The target is an HTH LytTR-type domain-containing protein: MESINLENNLKLSFEKLPHTIRLIISKTDEEWVCKKETLKKLFEFVNIDQAHVFRGRLQLIKIDDRITIQIKNENISTISAKTFKEVLNKLK

The starting nanobody, numbered sequentially like the target: QWQLVESGGGLVQAGGSLRLSCTASGFSIKDEVVAWYRQTAGNEREWVAFINGYGAPNYAKSVKGRFTISRDNAKNTVYLQMNSLKPEDTAVYYCATTLSGGGYLSRFHWGQGTPVTVSS

Here is the predicted structure of the unmutated complex.
Amino acid sequence: MESINLENNLKLSFEKLPHTIRLIISKTDEEWVCKKETLKKLFEFVNIDQAHVFRGRLQLIKIDDRITIQIKNENISTISAKTFKEVLNKLK
Amino acid sequence: QWQLVESGGGLVQAGGSLRLSCTASGFSIKDEVVAWYRQTAGNEREWVAFINGYGAPNYAKSVKGRFTISRDNAKNTVYLQMNSLKPEDTAVYYCATTLSGGGYLSRFHWGQGTPVTVSS
């Protein structure tokens, strides 16, 4: 399971499933929210200049080189698209 | 047919304020991400701010503390309140929004732009 450390002891984790990737936001190993998406669509998302994926409580919004992670009305963290793509490459 | 229309641009002296509007027609911006960009002559568009469907704003470093993005879903409109304007804020300002019909992955679609000039 790959992960990216975020601010405030938060972590974005990537769990590989048979046909999807489960993205998990956790704090101190306690899961707050997750969403599933195919690896193909996650690569498509990271390669679009401006894009939005997931519409529920967890949202990822890409503006150029940066991906902002939001849960409802709260900004959680912003990570580089490069870091996100490096993790996706490890999940191939 | 859907459309985004920016308005509220104009000429203002440095230190002044302007309020831009981005109004959608033909579709609802409820639950959509709406963003503001700006562009100066000879340069690529620069992201300024965005707001998600829950009202969570996010700002570029160059405008944080001076600009405020907000939404009024009843008017199908997003605003950009620009305070403490500087000559370097001179640009054509564009709004862009995601469209619901793209499933979980949505691309941004653009308005026509509204020019803002900040004189020294």

All structures and outcomes here were computed rather than measured, and real binding may differ.

## Mutant 1: positions 56, 99 and 103

The nanobody took three swaps: Ala56 to Val, Leu99 to Phe and Gly103 to Lys. Ala56 had rested on target Asn73, Leu99 had grazed target Arg55, and the Gly103 backbone had hydrogen-bonded to that arginine. The calculation disfavored the mutant. Val56 also reached target Glu74, but neither Phe99 nor Lys103 held Arg55, and bonds to the target backbone at Phe54 and Lys72 disappeared. These losses probably outweighed the gain.

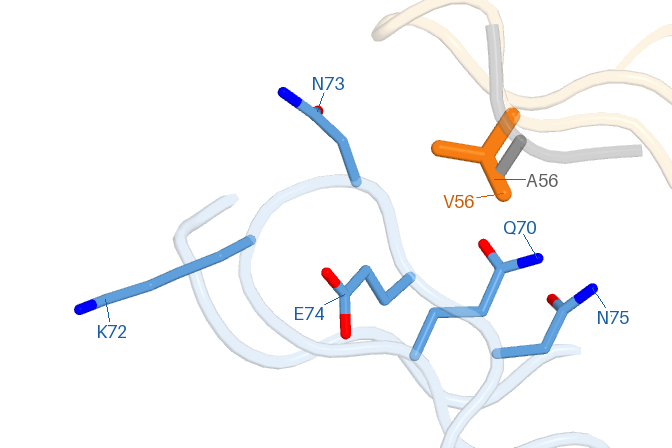
Ala56 to Val near target Asn73 and Glu74, with the old side chain gray, the new one orange and target residues blue. The close-ups each come from a single predicted structure, whose polar contacts are dashed; the discussion ignores those that don't recur across predictions.

## Mutant 2: position 108

Binder Phe108, which lay against target Gln50, Ala51 and Ile63, became Tyr. The modelled interface deteriorated. Only the Gln50 contact survived, suggesting that a hydroxyl suited this partly nonpolar patch poorly.

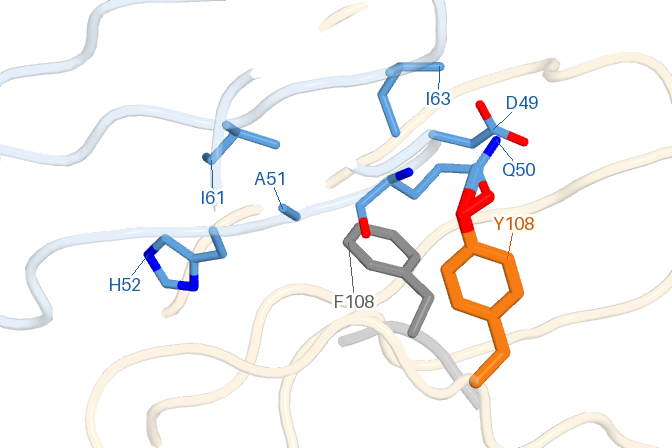
Phe108 to Tyr beside target Gln50, Ala51 and Ile63.

## Mutant 3: positions 54, 56 and 99

This mutant combined Tyr54 to Trp, Ala56 to His and Leu99 to Asp. On the target, Tyr54 had touched Lys72 and Asn73, Ala56 had met Asn73, and Leu99 had brushed Arg55. It was predicted to bind far worse. No reliable binding geometry emerged, so the contacts could not identify a culprit.

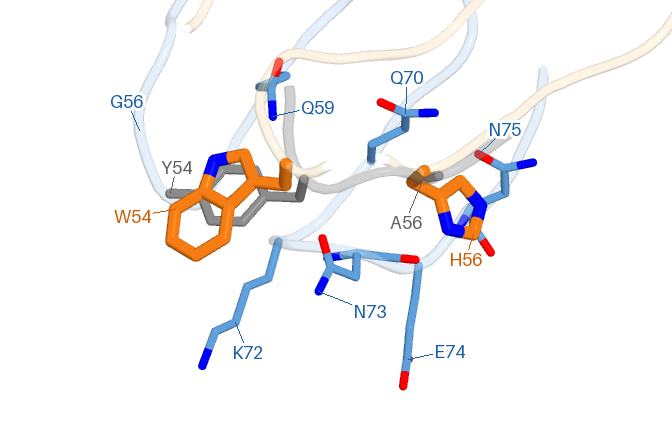
Tyr54 to Trp and Ala56 to His near target Lys72 and Asn73.

## Mutant 4: position 52

Asn52 to Leu removed a binder amide that had hydrogen-bonded to the target's Gln70 and Lys72 backbone. The swap was predicted to be deleterious. Leucine touched target His52, Gln59, Ile61 and Gln70, but its hydrocarbon side chain could replace neither bond. Binder Tyr54 also left Lys72, so the asparagine may have helped position the CDR2 loop.

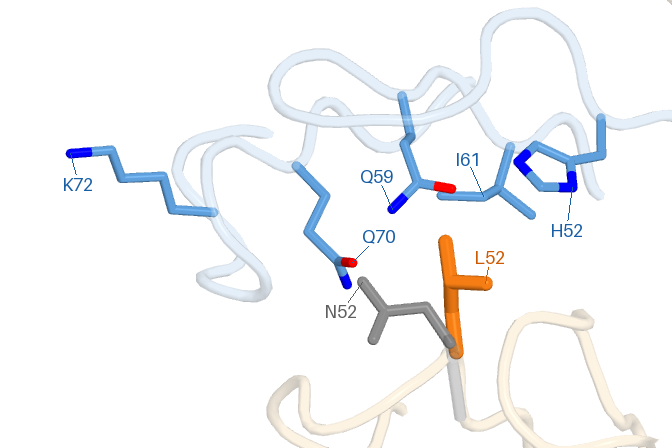
Asn52 to Leu among target His52, Ile61, Gln70 and Lys72.

## Mutant 5: positions 99, 100 and 104

The binder's CDR3 received Leu99 to Arg, Ser100 to Asp and Tyr104 to Trp. The first two had only skimmed target Arg55, while Tyr104 had bonded backbone to backbone with target Phe54. The modelled interface improved, and this mutant replaced the starting design as the baseline.

Trp104 settled against target Glu37, Lys41, Leu42, Phe45 and Val53, and neighboring binder Leu105 added target Ala51 and Val53. Arg99 made no lasting contact, and Asp100 stayed marginal. Burial of the large indole ring was a plausible reason, although no swap was tested alone.

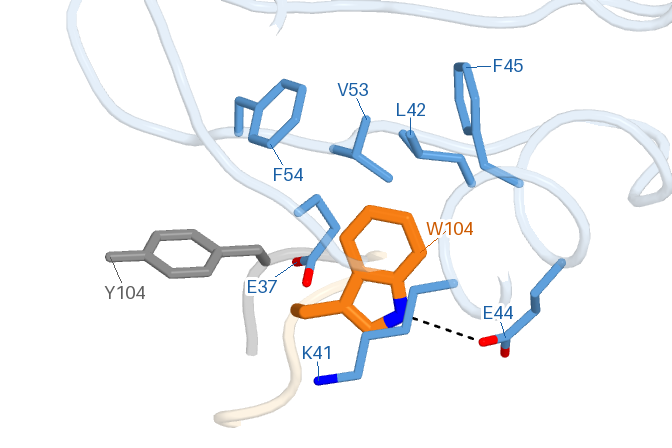
Tyr104 to Trp with target Glu37, Lys41, Leu42, Phe45 and Val53.

## Mutant 6: position 105

Leu105 to Gly removed a binder side chain nestled among target Glu44, Phe45, Ile48, Ala51 and Val53. The mutant was predicted to bind worse than the baseline. Glycine scarcely reached Ile48 and Ala51, binder Trp104 lost Phe45, and binder Ser106 lost its backbone bond to target His52. Leucine apparently filled a hydrophobic hollow and supported both neighbors.

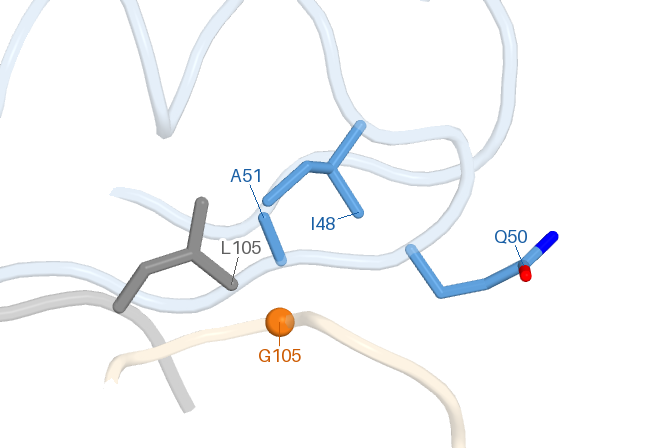
Leu105 to Gly near target Ile48 and Ala51, with the old binder laid onto the new pose.

## Mutant 7: position 33

Val33 to Ile enlarged a CDR1 residue that sat against target His52 and Ile61. The calculation disfavored it. Isoleucine kept both partners, while binder Trp47 lost target Arg66. The local contacts offered no clear explanation.

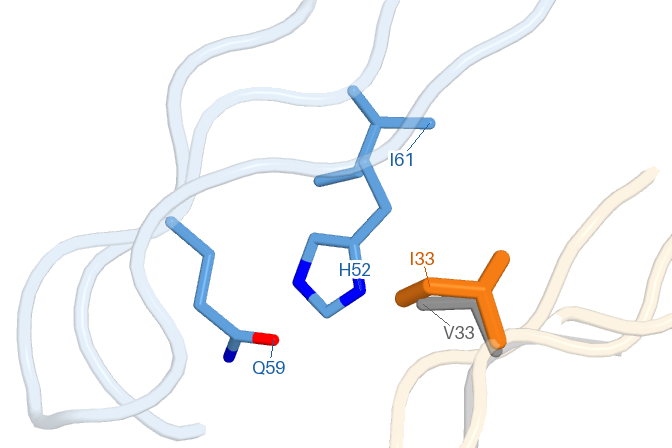
Val33 to Ile beside target His52 and Ile61.

## Mutant 8: positions 50, 57 and 106

The swaps were Phe50 to Asn, Pro57 to Gln and Ser106 to Asp. Phe50 had covered target Ile61, Ile63, Thr68 and Gln70. The Pro57 backbone had bonded to target Asn75, and Ser106 to target His52 and Arg55. Together they were predicted to be severely damaging. The binder could not be placed with confidence, and losing the aromatic cover over two isoleucines was only one possible cause.

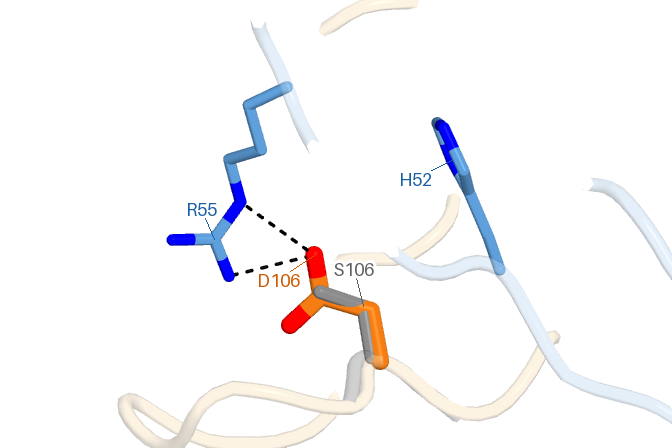
Ser106 to Asp with target His52 and Arg55.

## Mutant 9: position 107

Binder Arg107, which leaned on target Ile48, became Phe. Predicted binding worsened. The ring kept Ile48 and binder Tyr37 gained a bond to target Gln50, but binder Leu105 lost target Ala51. These mixed changes left the cause uncertain.

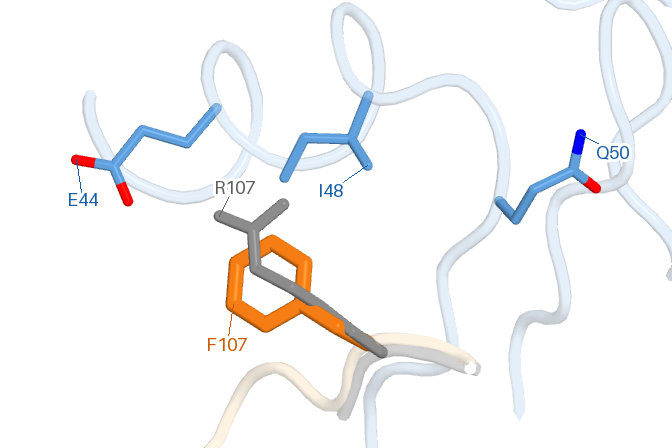
Arg107 to Phe near target Glu44, Ile48 and Gln50.

## Mutant 10: position 98

Thr98 to His replaced a binder residue in faint contact with target His52 and Arg55. The modelled interface deteriorated. Histidine pressed against target Ala51 and His52, but binder Ser106 lost its hydrogen bonds to His52 and Arg55. The larger ring probably crowded that polar anchor.

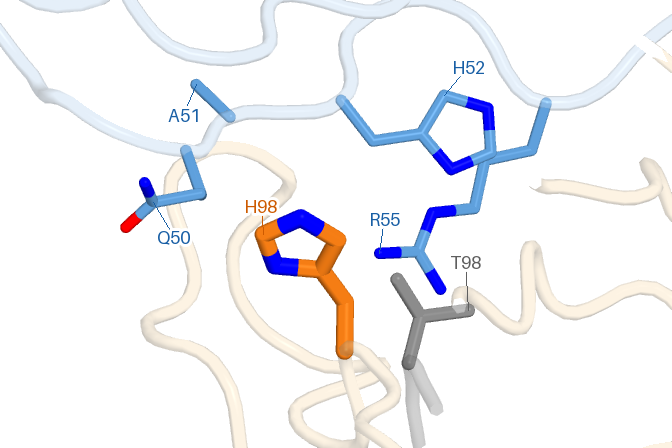
Thr98 to His beside target Ala51, His52 and Arg55.

## Mutant 11: positions 54, 56 and 107

Tyr54 to His, Ala56 to Gly and Arg107 to Lys came together. On the target, Tyr54 had met Lys72 and Asn73, Ala56 had met Asn73, and Arg107 had met Ile48. The set was predicted to be deleterious. Lys107 retained Ile48, and Gly56 merely brushed target Asn75. His54 bonded to Asn73 but left Lys72, as did binder Asn52, which may have loosened CDR2.

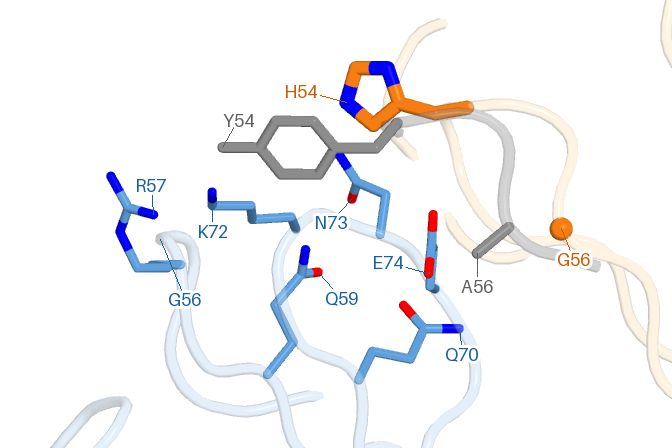
Tyr54 to His and Ala56 to Gly near target Lys72 and Asn73.

## Mutant 12: position 54

Tyr54 to Asp put a short acid where the binder's ring had lain on target Lys72 and Asn73. This was disfavored by the calculation. Aspartate touched only Asn73, forming no salt bridge with the lysine, and binder Asn52 lost its bond to the Lys72 backbone. The ring's surface seemed to matter more than an opposite charge.

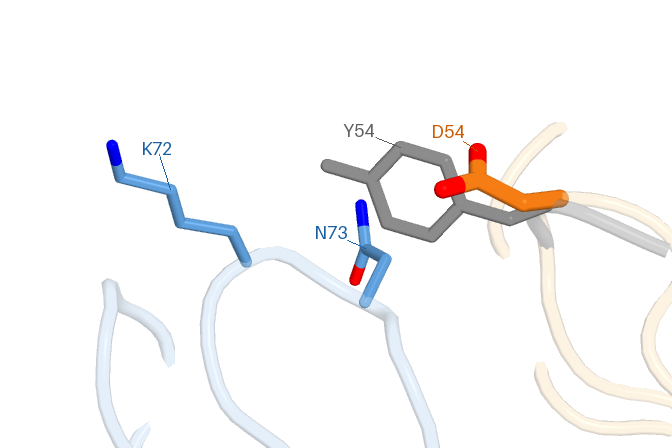
Tyr54 to Asp beside target Lys72 and Asn73, with the old binder superimposed on the new pose.

## Mutant 13: position 58

Binder Asn58, hydrogen-bonded to target Arg66 and Asn75, became Tyr. The mutant was predicted to bind worse. Tyrosine bonded to target Thr78 instead, and binder Trp47 lost Arg66. The long, rigid side chain probably carried its polar tip past the original partners.

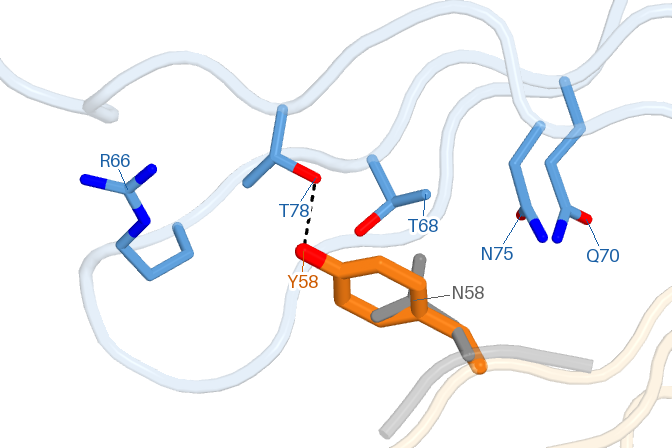
Asn58 to Tyr among target Arg66, Asn75 and Thr78.

## Mutant 14: position 54

Tyr54 to Glu placed a longer acid at the binder site facing target Lys72 and Asn73. The swap was predicted to be damaging. Like aspartate, glutamate kept only Asn73, and binder Asn52 lost its bond to Lys72. Gains by binder Tyr37 and Phe108 apparently could not compensate.

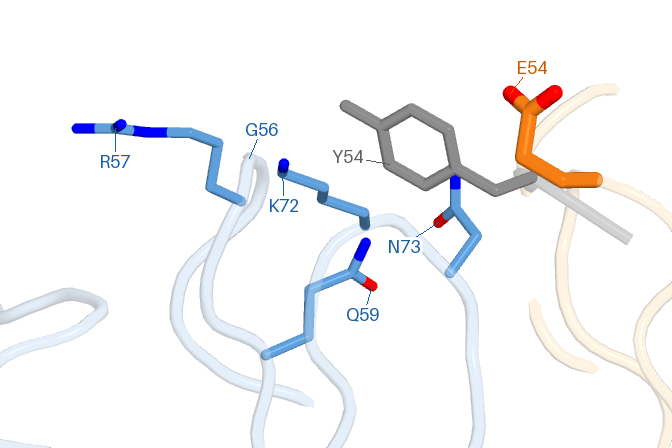
Tyr54 to Glu near target Lys72 and Asn73.

## Mutant 15: positions 50, 104 and 106

This mutant joined Phe50 to Asn, Trp104 to Ser and Ser106 to Thr. The two rings had covered the target patches around Ile61 and Phe45, respectively, and Ser106 had bonded to target His52 and Arg55. The calculation strongly disfavored it. No dependable pose remained to inspect, though stripping both hydrophobic patches was a plausible cause.

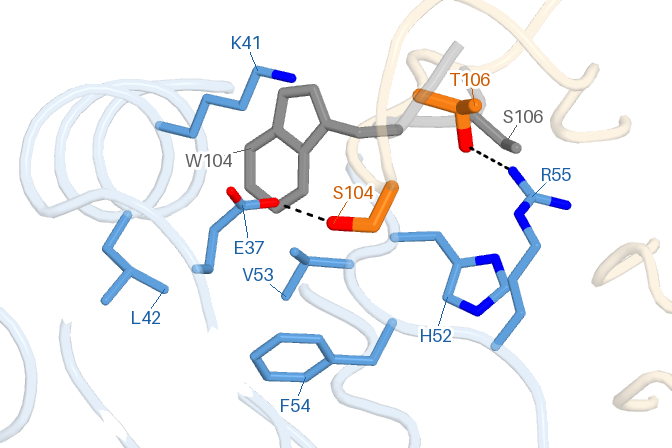
Trp104 to Ser and Ser106 to Thr with target Lys41, His52, Val53 and Arg55.

## Mutant 16: position 101

Gly101 to Glu altered a CDR3 position with no persistent target contact. It was predicted to be beneficial and joined the baseline. Glutamate found no stable partner either, though binder Phe108 regained target Ile63. An indirect effect on loop shape was possible, but the contacts did not establish it.

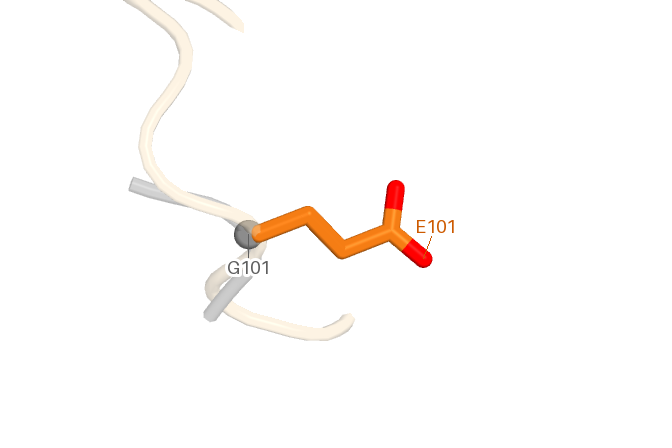
Gly101 to Glu, with no target residue close enough to draw.

## Mutant 17: positions 54, 56 and 98

The swaps were Tyr54 to Trp, Ala56 to Tyr and Thr98 to Glu. Tyr54 had touched target Lys72 and shared target Asn73 with Ala56, while Thr98 had grazed target His52 and Arg55. The modelled interface deteriorated sharply.

Glu98 gained a hydrogen bond to His52 and a salt bridge with Arg55. However, Trp54 lost Lys72, Tyr56 shifted to target Glu74 and Asn75, and binder Val33 left His52. Added bulk may have displaced CDR2, but the swaps' effects could not be separated.

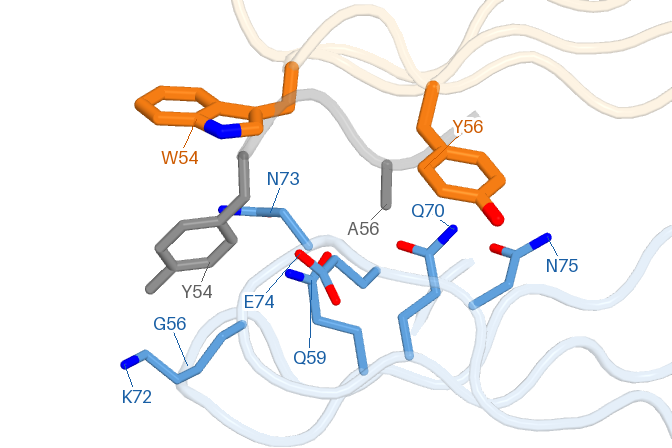
Tyr54 to Trp and Ala56 to Tyr near target Lys72, Asn73, Glu74 and Asn75.

## Mutant 18: position 58

Asn58 to Glu changed a binder residue that, in this baseline, hydrogen-bonded to target Asn75. The calculation favored the swap, and it was kept. Glutamate preserved that bond and also packed against Asn75. Binder Tyr37 gained target Gln50 and Asp64, although binder Asn52 lost its bond to target Gln70. Unlike tyrosine, flexible glutamate could apparently add length without abandoning Asn75.

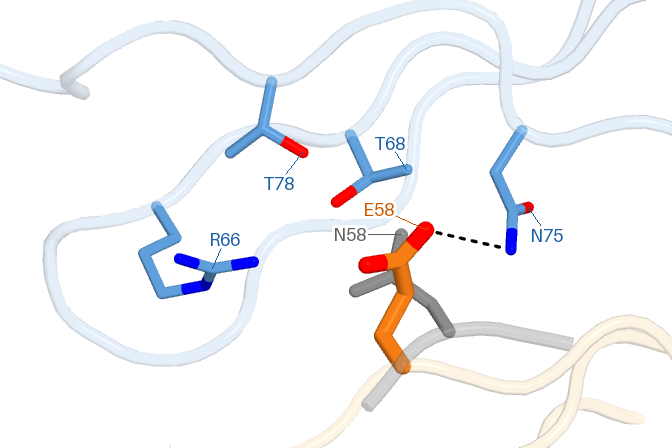
Asn58 to Glu among target Arg66, Thr68, Asn75 and Thr78.

## What the predictions favored

The best design was mutant 18, carrying Asn58 to Glu, Leu99 to Arg, Ser100 to Asp, Gly101 to Glu and Tyr104 to Trp. Its interface was confidently modelled, and it was predicted to bind far better than the start.

Its sequence: QWQLVESGGGLVQAGGSLRLSCTASGFSIKDEVVAWYRQTAGNEREWVAFINGYGAPEYAKSVKGRFTISRDNAKNTVYLQMNSLKPEDTAVYYCATTRDEGGWLSRFHWGQGTPVTVSS

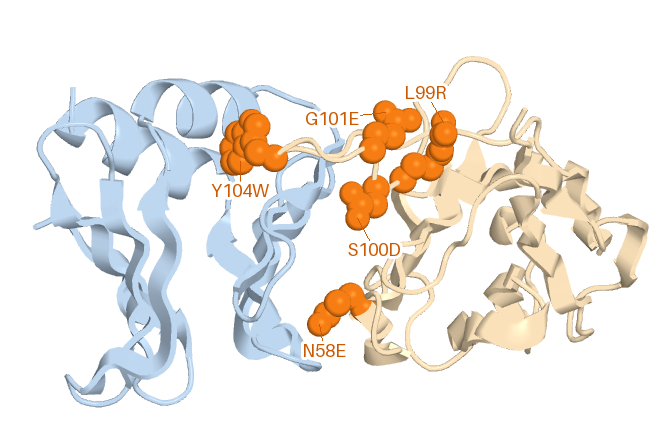
The final complex, with the target pale blue, the binder pale orange and changed side chains as orange spheres.

The predictions favored large hydrophobic binder side chains on two target patches. Trp104 and Leu105 covered the region around target Phe45 and Val53, while Val33, Trp47, Phe50 and Phe108 covered that around target Ile61 and Ile63.

They also favored well-placed polar binder residues: acidic Glu32 opposite target Arg55, small Ser106 bonded to target His52 and Arg55, and Asn52 and Glu58 at target Asn75. Binder Tyr37 bonded to target Gln50 and Asp64, and binder Tyr54 held a contact with target Lys72 that no replacement was seen to keep.

The calculation argued against removing the binder's Leu105 side chain, placing acids at 54, making 52 or 107 nonpolar, or using Ile at 33, His at 98 or Tyr at 58 or 108. New contacts, even a salt bridge, often brought no predicted benefit when established ones were lost alongside them.